# Substitutions in a nanobody against a KOW domain-containing protein

The target is a KOW domain-containing protein from Jimgerdemannia flammicorona.

Target sequence: MHGLKVRVIRHRRTVTPYKDGIHDKHKGQVLRVDNSRRTCCVQLLEGRLSVLKSISWDHLEPVQPRKYEKVKVIKGEFRGRLGELCWTNENDGLVRFMETSEYKFVNMVDLAKYLGNKM

Starting nanobody, numbered sequentially: EVQLLESGGGLVQPGGSLRLSCAASGRTFSGDAMAWFRQAPGKERELVSEIFGEGLISYADSVKGRFTISRDNSKNTLYLQMNSLKPEDTAVYYCNAIIFRGRRLRRYWGQGTLVTVSS

Folding the sequences together gives this model.
Amino acid sequence: MHGLKVRVIRHRRTVTPYKDGIHDKHKGQVLRVDNSRRTCCVQLLEGRLSVLKSISWDHLEPVQPRKYEKVKVIKGEFRGRLGELCWTNENDGLVRFMETSEYKFVNMVDLAKYLGNKM
Amino acid sequence: EVQLLESGGGLVQPGGSLRLSCAASGRTFSGDAMAWFRQAPGKERELVSEIFGEGLISYADSVKGRFTISRDNSKNTLYLQMNSLKPEDTAVYYCNAIIFRGRRLRRYWGQGTLVTVSS
Repeated sequence: MHGLKVRVIRHRRTVTPYKDGIHDKHKGQVLRVDNSRRTCCVQLLEGRLSVLKSISWDHLEPVQPRKYEKVKVIKGEFRGRLGELCWTNENDGLVRFMETSEYKFVNMVDLAKYLGNKM
Repeated sequence: EVQLLESGGGLVQPGGSLRLSCAASGRTFSGDAMAWFRQAPGKERELVSEIFGEGLISYADSVKGRFTISRDNSKNTLYLQMNSLKPEDTAVYYCNAIIFRGRRLRRYWGQGTLVTVSS
């Protein structure tokens, strides 16, 4: 999850808002990940611009990338790889991977918008 | 089948300019990736510049600011404008295309054109 653009959502299971919904639908960048607690530190890029020091993964969803944006593969065969989204349709994205310069088709649901600096 | 034919190479003085062309036959370029590679004597073939569709362009650090890639889809032709040429740019320059059909990728190479930068 590190470096991903995410949107604050109501809890996936309980549908309860995060902090009374004051950040609902606002987007931010994941700064740190706590795997044991299943939480993130998120810098909001909209709204109050707050740092959410410990927000549950269940209150976050990845922002889908658009054509020509930086991406990270979040599941599947290429999980963890960084690249650029060169072309997309409803279901497929053509990704040029940063480290290898290879082109691969990846399902759009397996991609997240990447805002980090490792590219 | 796609065939690529490079032209425009030759002997040029340091600081000079050349424009390489790559004529493609058999297909339109819409949606495809095109690139210039080069291979100097005794070295591995290296990526010089790449263009995907009409929007995603990259350059090797060694040529940024001096070389410009472009394409003319009406003529099925890829160009490389090379300015401020240095002896280190001496190489055989190859045109490369990646053609996408469905979820398949096919790569095609030209035969190369020699660029010599020398006093």

All structures and changes in binding here are computed predictions, unconfirmed by experiment.

## The CDR loops and the target's strands

Would I regret ordering the double mutant F52Y/F100I?

Result: Probably; predicted binding gets worse. In the starting design, binder Phe52 (CDR2) rests against target Cys86, Trp87, Leu94 and Tyr103, and binder Phe100 (CDR3) against target Leu94. The mutant cannot be placed reliably, and neither substitution can be singled out. The starting design remains the parent, the best design so far, from which the next mutant is made.

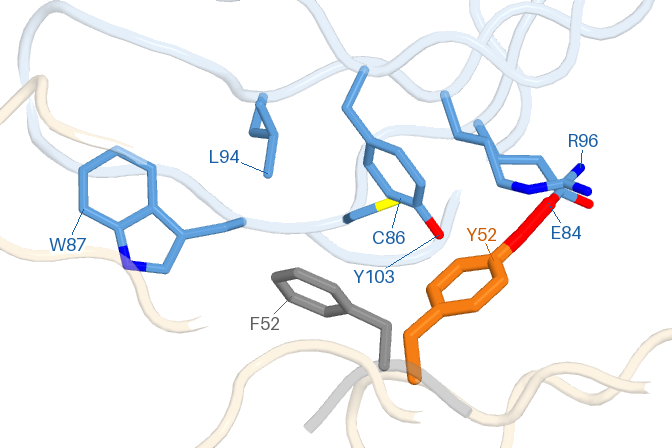
F52Y near target Cys86, Trp87, Leu94 and Tyr103, with the old side chain gray, the new one orange and target residues blue. Throughout, dashed lines are the polar contacts of just the one model drawn; some don't hold up in repeat predictions, and the text doesn't count them.

Is binding preserved with G55E and F100I?

Result: Preserved and improved, the model predicts, so this becomes the parent. In CDR2, Glu55 lies against target Tyr68, which glycine only grazed. Binder Ile100 meets target Trp87 and Phe105 instead of Leu94, and binder Arg103 gains a hydrogen bond to target Asn107. Some packing elsewhere is lost, and either substitution could account for the gain.

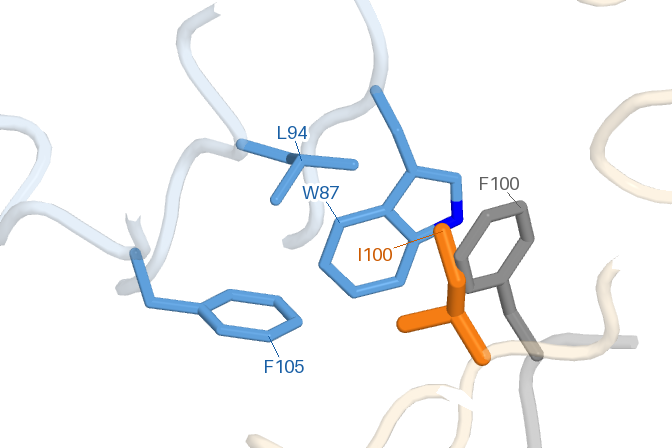
F100I near target Trp87, Leu94 and Phe105, with the earlier binder overlaid on the new pose.

Does G31D tighten or loosen the modelled complex?

Result: It loosens it. Gly31 in CDR1 has no lasting target contact, and aspartate only brushes target Lys67 and Trp87. Binder Arg103 loses its hydrogen bond to target Asn107, which may contribute.

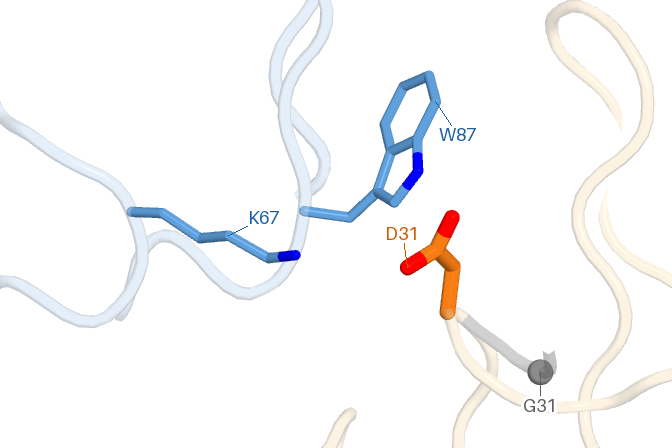
G31D beside target Lys67 and Trp87.

Imagine the parent with only S58W changed. How would its affinity compare?

Result: Predicted affinity is higher, and S58W is carried forward. Ser58 in CDR2 hydrogen-bonds to target Arg96. Tryptophan instead packs against target Arg96 and Glu84 and hydrogen-bonds to the latter. Its broad ring plausibly suits these long charged side chains, covering them while offering a hydrogen-bond donor.

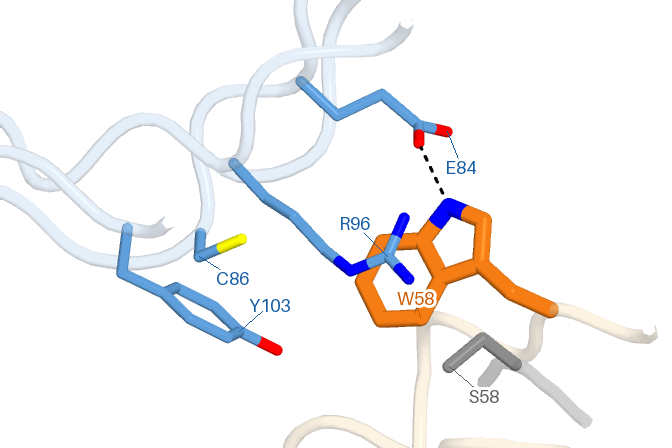
S58W with target Glu84, Cys86 and Arg96.

## Around the salt bridges

Is R103S a mutant I'd regret ordering?

Result: Very likely; predicted binding is far worse. Binder Arg103 in CDR3 forms a salt bridge with target Asp92 and leans on target Phe105. Serine, short and uncharged, hardly reaches either, which probably explains the loss.

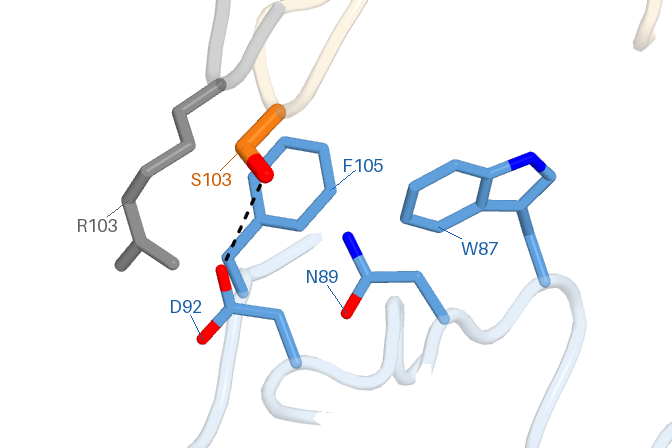
R103S among target Trp87, Asn89, Asp92 and Phe105.

Does binding hold up with E50I and L56W together?

Result: No, it is predicted to fall sharply. In the parent's CDR2, Glu50 makes a salt bridge to target Arg96 and a hydrogen bond to target Tyr103, while Leu56 sits against target Tyr68 and Cys86. Isoleucine can form neither bond and tryptophan adds bulk, but without a dependable pose the cause stays open.

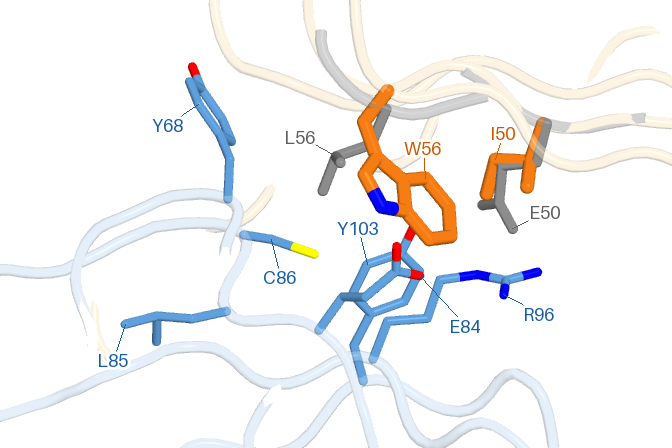
E50I and L56W overlaid on the parent's pose, near target Tyr68, Cys86, Arg96 and Tyr103.

In the model, do E50Q and I98G tighten or loosen the complex?

Result: They loosen it. Binder Gln50 keeps the hydrogen bond to target Tyr103 but loses its packing there and the salt bridge to target Arg96. In CDR3, Gly98 gives up isoleucine's contact with the same tyrosine. The missing charge, the missing packing or both could be responsible.

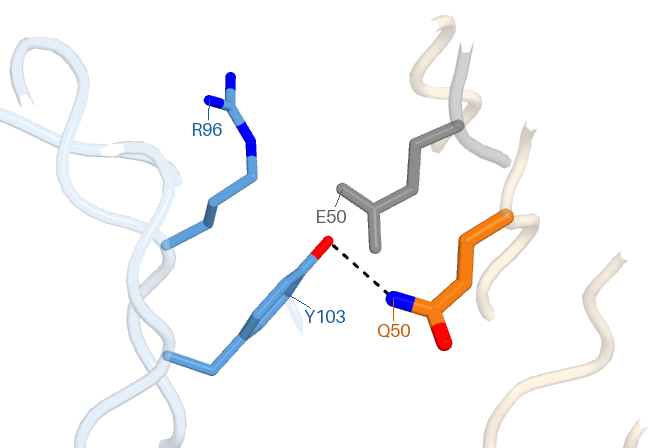
E50Q beside target Arg96 and Tyr103.

## Across CDR2 and CDR3

How would a mutant differing only by W58T compare in affinity?

Result: Its computed affinity is lower. Binder Thr58 scarcely reaches target Arg96 and loses both the packing and the hydrogen bond with target Glu84. Like serine, it seems too small for this patch.

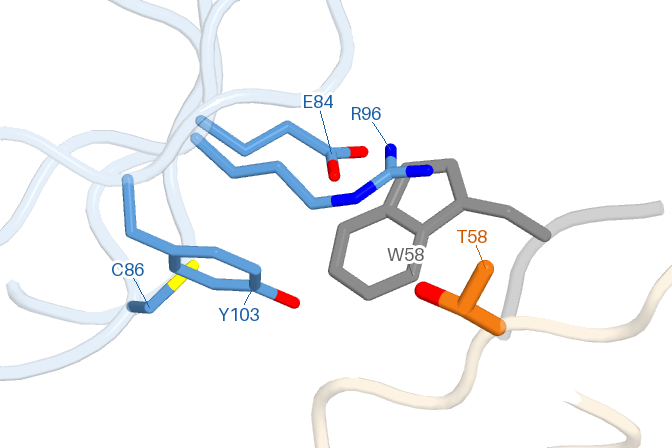
W58T with target Glu84, Cys86 and Arg96.

Would ordering F52R with R107L be cause for regret?

Result: Probably; binding is expected to be much weaker. F52R puts a charge where the binder's ring met target Cys86, Leu94 and Tyr103. R107L removes a CDR3 charge that only skims that tyrosine. No trustworthy pose emerges to help separate their effects.

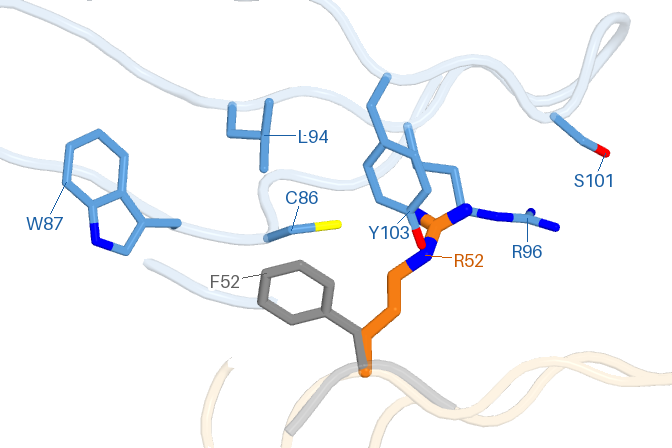
F52R overlaid on the parent's pose, near target Cys86, Leu94 and Tyr103.

Is binding preserved in the E55G mutant?

Result: No, predicted binding is reduced. Restoring glycine removes most contact with target Tyr68, and binder Trp58 loses its hold on target Glu84. This isolates Glu55 as useful, perhaps because its side chain gives the tyrosine ring a surface to rest on.

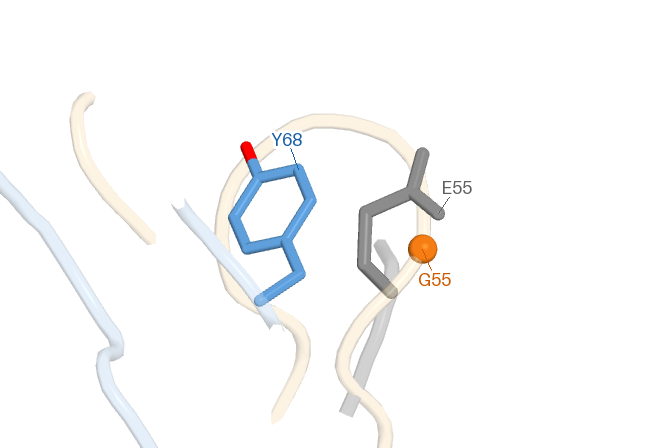
E55G beside target Tyr68.

Do W58K and I100Y together tighten or loosen the complex?

Result: They greatly loosen the modelled complex. Binder Lys58 replaces the ring that covered target Glu84 and Arg96, and binder Tyr100 brings a larger, more polar group where isoleucine met target Leu94. Either might hurt, but the pose is too uncertain to tell.

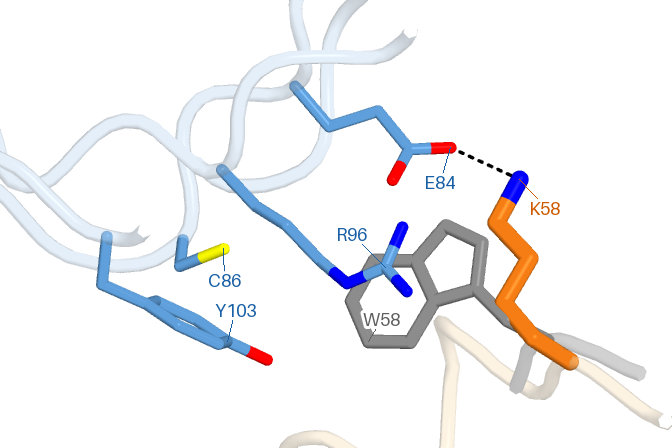
W58K with target Glu84, Cys86 and Arg96.

Suppose L56F is the only change. What happens to affinity?

Result: It is predicted to be far lower. Binder Phe56 keeps leucine's contacts with target Tyr68 and Cys86 and adds target Glu84 and Leu85, but binder Trp58 loses its packing and hydrogen bond with that glutamate. The larger ring may gain its contacts at its neighbour's expense.

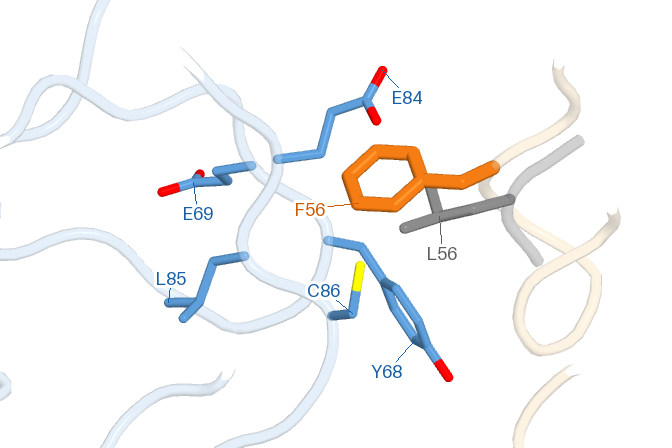
L56F among target Tyr68, Glu84, Leu85 and Cys86.

Would I regret choosing R103I?

Result: Very likely; computed binding is far worse. The mutant has no reliable placement, but isoleucine cannot replace the binder's salt bridge to target Asp92. Taken with the serine mutant, this suggests that arginine's charge and reach matter.

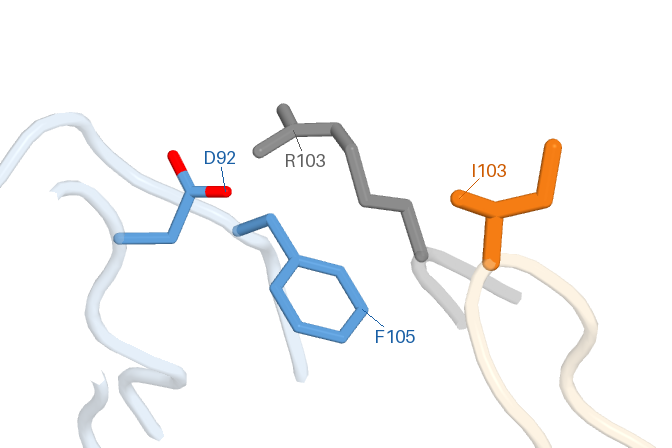
R103I overlaid on the parent's pose, beside target Asp92 and Phe105.

Is binding maintained with L56W plus I98V?

Result: No, it drops steeply in the model. Binder Trp56 touches target Tyr68, Glu84 and Arg96 but leaves Cys86, and the shorter binder Val98 barely reaches target Tyr103. Binder Trp58 again loses target Glu84, consistent with crowding by a ring at position 56, though I98V may also contribute.

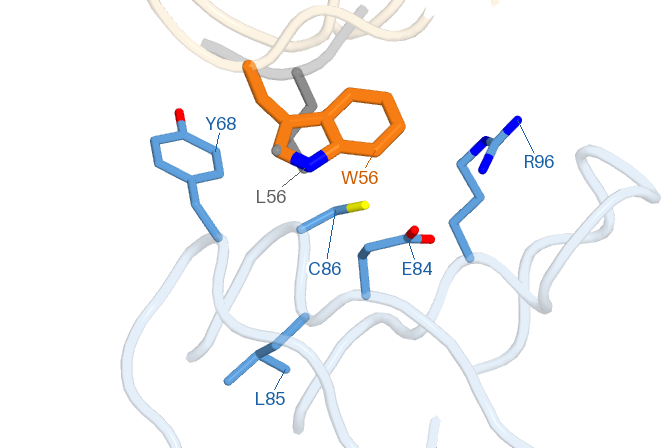
L56W among target Tyr68, Glu84, Cys86 and Arg96.

Does R107L alone tighten or loosen the computed complex?

Result: It loosens it greatly. Binder Arg107 only grazes target Tyr103, and leucine makes no stable contact, so the contacts do not explain a loss this large. The earlier F52R/R107L result therefore cannot be pinned on F52R.

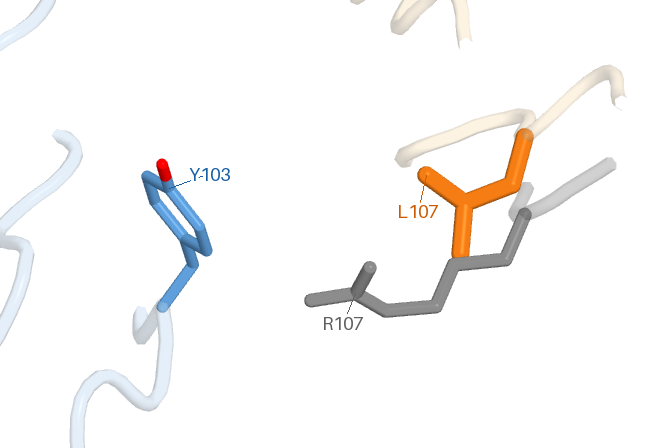
R107L near target Tyr103.

## Around target Tyr103 and Phe105

Picture the parent carrying I98M. How does its affinity compare?

Result: Predicted affinity is higher, and this mutant becomes the parent. Binder Met98 packs against target Tyr103 as isoleucine did. Elsewhere, binder Trp58 gains target Cys86 and binder Ile100 regains target Trp87, while binder Phe52 loses target Leu94. The flexible, unbranched methionine may let the interface settle more comfortably.

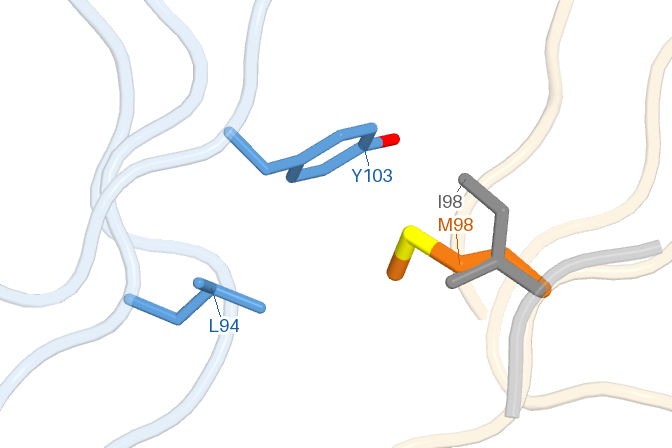
I98M beside target Leu94 and Tyr103.

Is I100F an order I'd regret?

Result: Not really; predicted binding is about the same, and the parent keeps Ile100. Phenylalanine retains contact with target Trp87 and Leu94 and adds Phe105, to no clear benefit. Either hydrophobic side chain appears adequate.

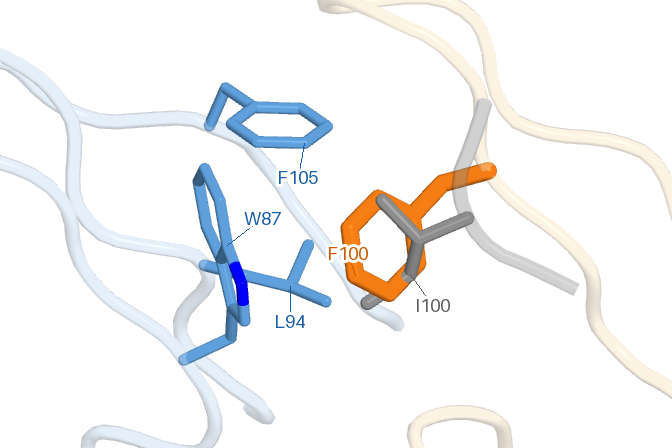
I100F with target Trp87, Leu94 and Phe105.

Does the L105I mutant preserve binding?

Result: No, modelled binding is reduced. Binder Leu105 in CDR3 touches target Leu94, Tyr103 and Phe105, whereas isoleucine misses the tyrosine. Binder Trp58 also parts from target Glu84. Since the two side chains are the same size, their branching probably makes the difference.

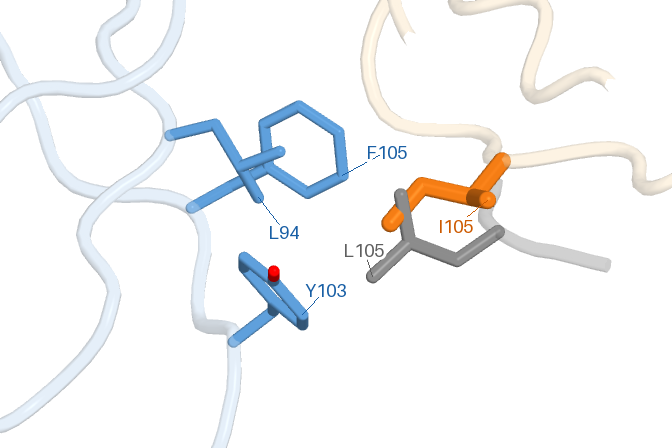
L105I with target Leu94, Tyr103 and Phe105.

Is the modelled complex tighter or looser with A33M?

Result: Much looser. In CDR1, Met33 presses on target Tyr103, which alanine scarcely touched. However, binder Glu50 stops packing on that ring, and binder Trp58 loses target Glu84. The extra bulk may displace these established contacts.

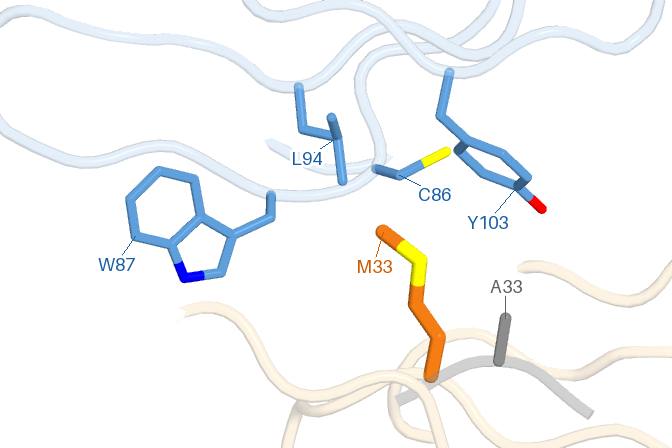
A33M near target Cys86, Trp87, Leu94 and Tyr103.

## The interface as a whole

The best design carries G55E, S58W, I98M and F100I. It is predicted to bind far better than the starting nanobody, with moderate confidence in the modelled interface.

Final sequence: EVQLLESGGGLVQPGGSLRLSCAASGRTFSGDAMAWFRQAPGKERELVSEIFGEELIWYADSVKGRFTISRDNSKNTLYLQMNSLKPEDTAVYYCNAMIIRGRRLRRYWGQGTLVTVSS

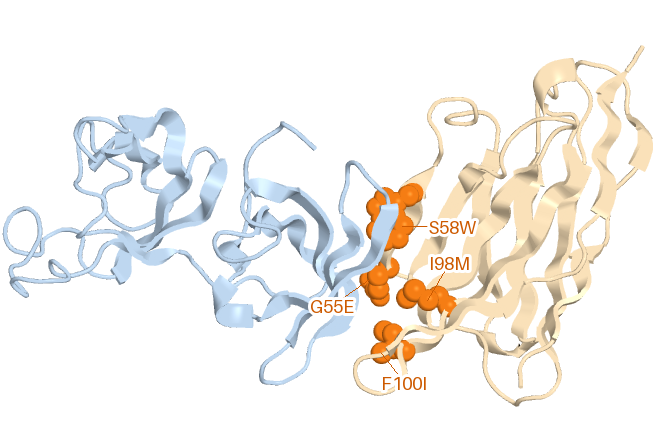
The final complex, with the target pale blue, the binder pale orange and side chains that differ from the start as orange spheres.

The predictions favor hydrophobic packing across the target's strands, supported by salt bridges from binder Glu50 to target Arg96 and from binder Arg103 to target Asp92. In CDR2, they favor Trp58 spanning target Glu84, Cys86 and Arg96, with Glu55 and Leu56 against target Tyr68. Binder Phe52 covers target Cys86 and Tyr103, though it is never varied alone. In CDR3, they favor flexible Met98 and well-fitting Leu105 against target Tyr103, either isoleucine or phenylalanine at 100, and, for unclear reasons, keeping Arg107.

On the binder, they disfavor aromatic rings at 56, methionine's bulk at 33, aspartate at 31, small side chains at 58, isoleucine at 105 and giving up Arg103. Added contacts tend not to pay in these models when they cost binder Trp58 its hold on target Glu84.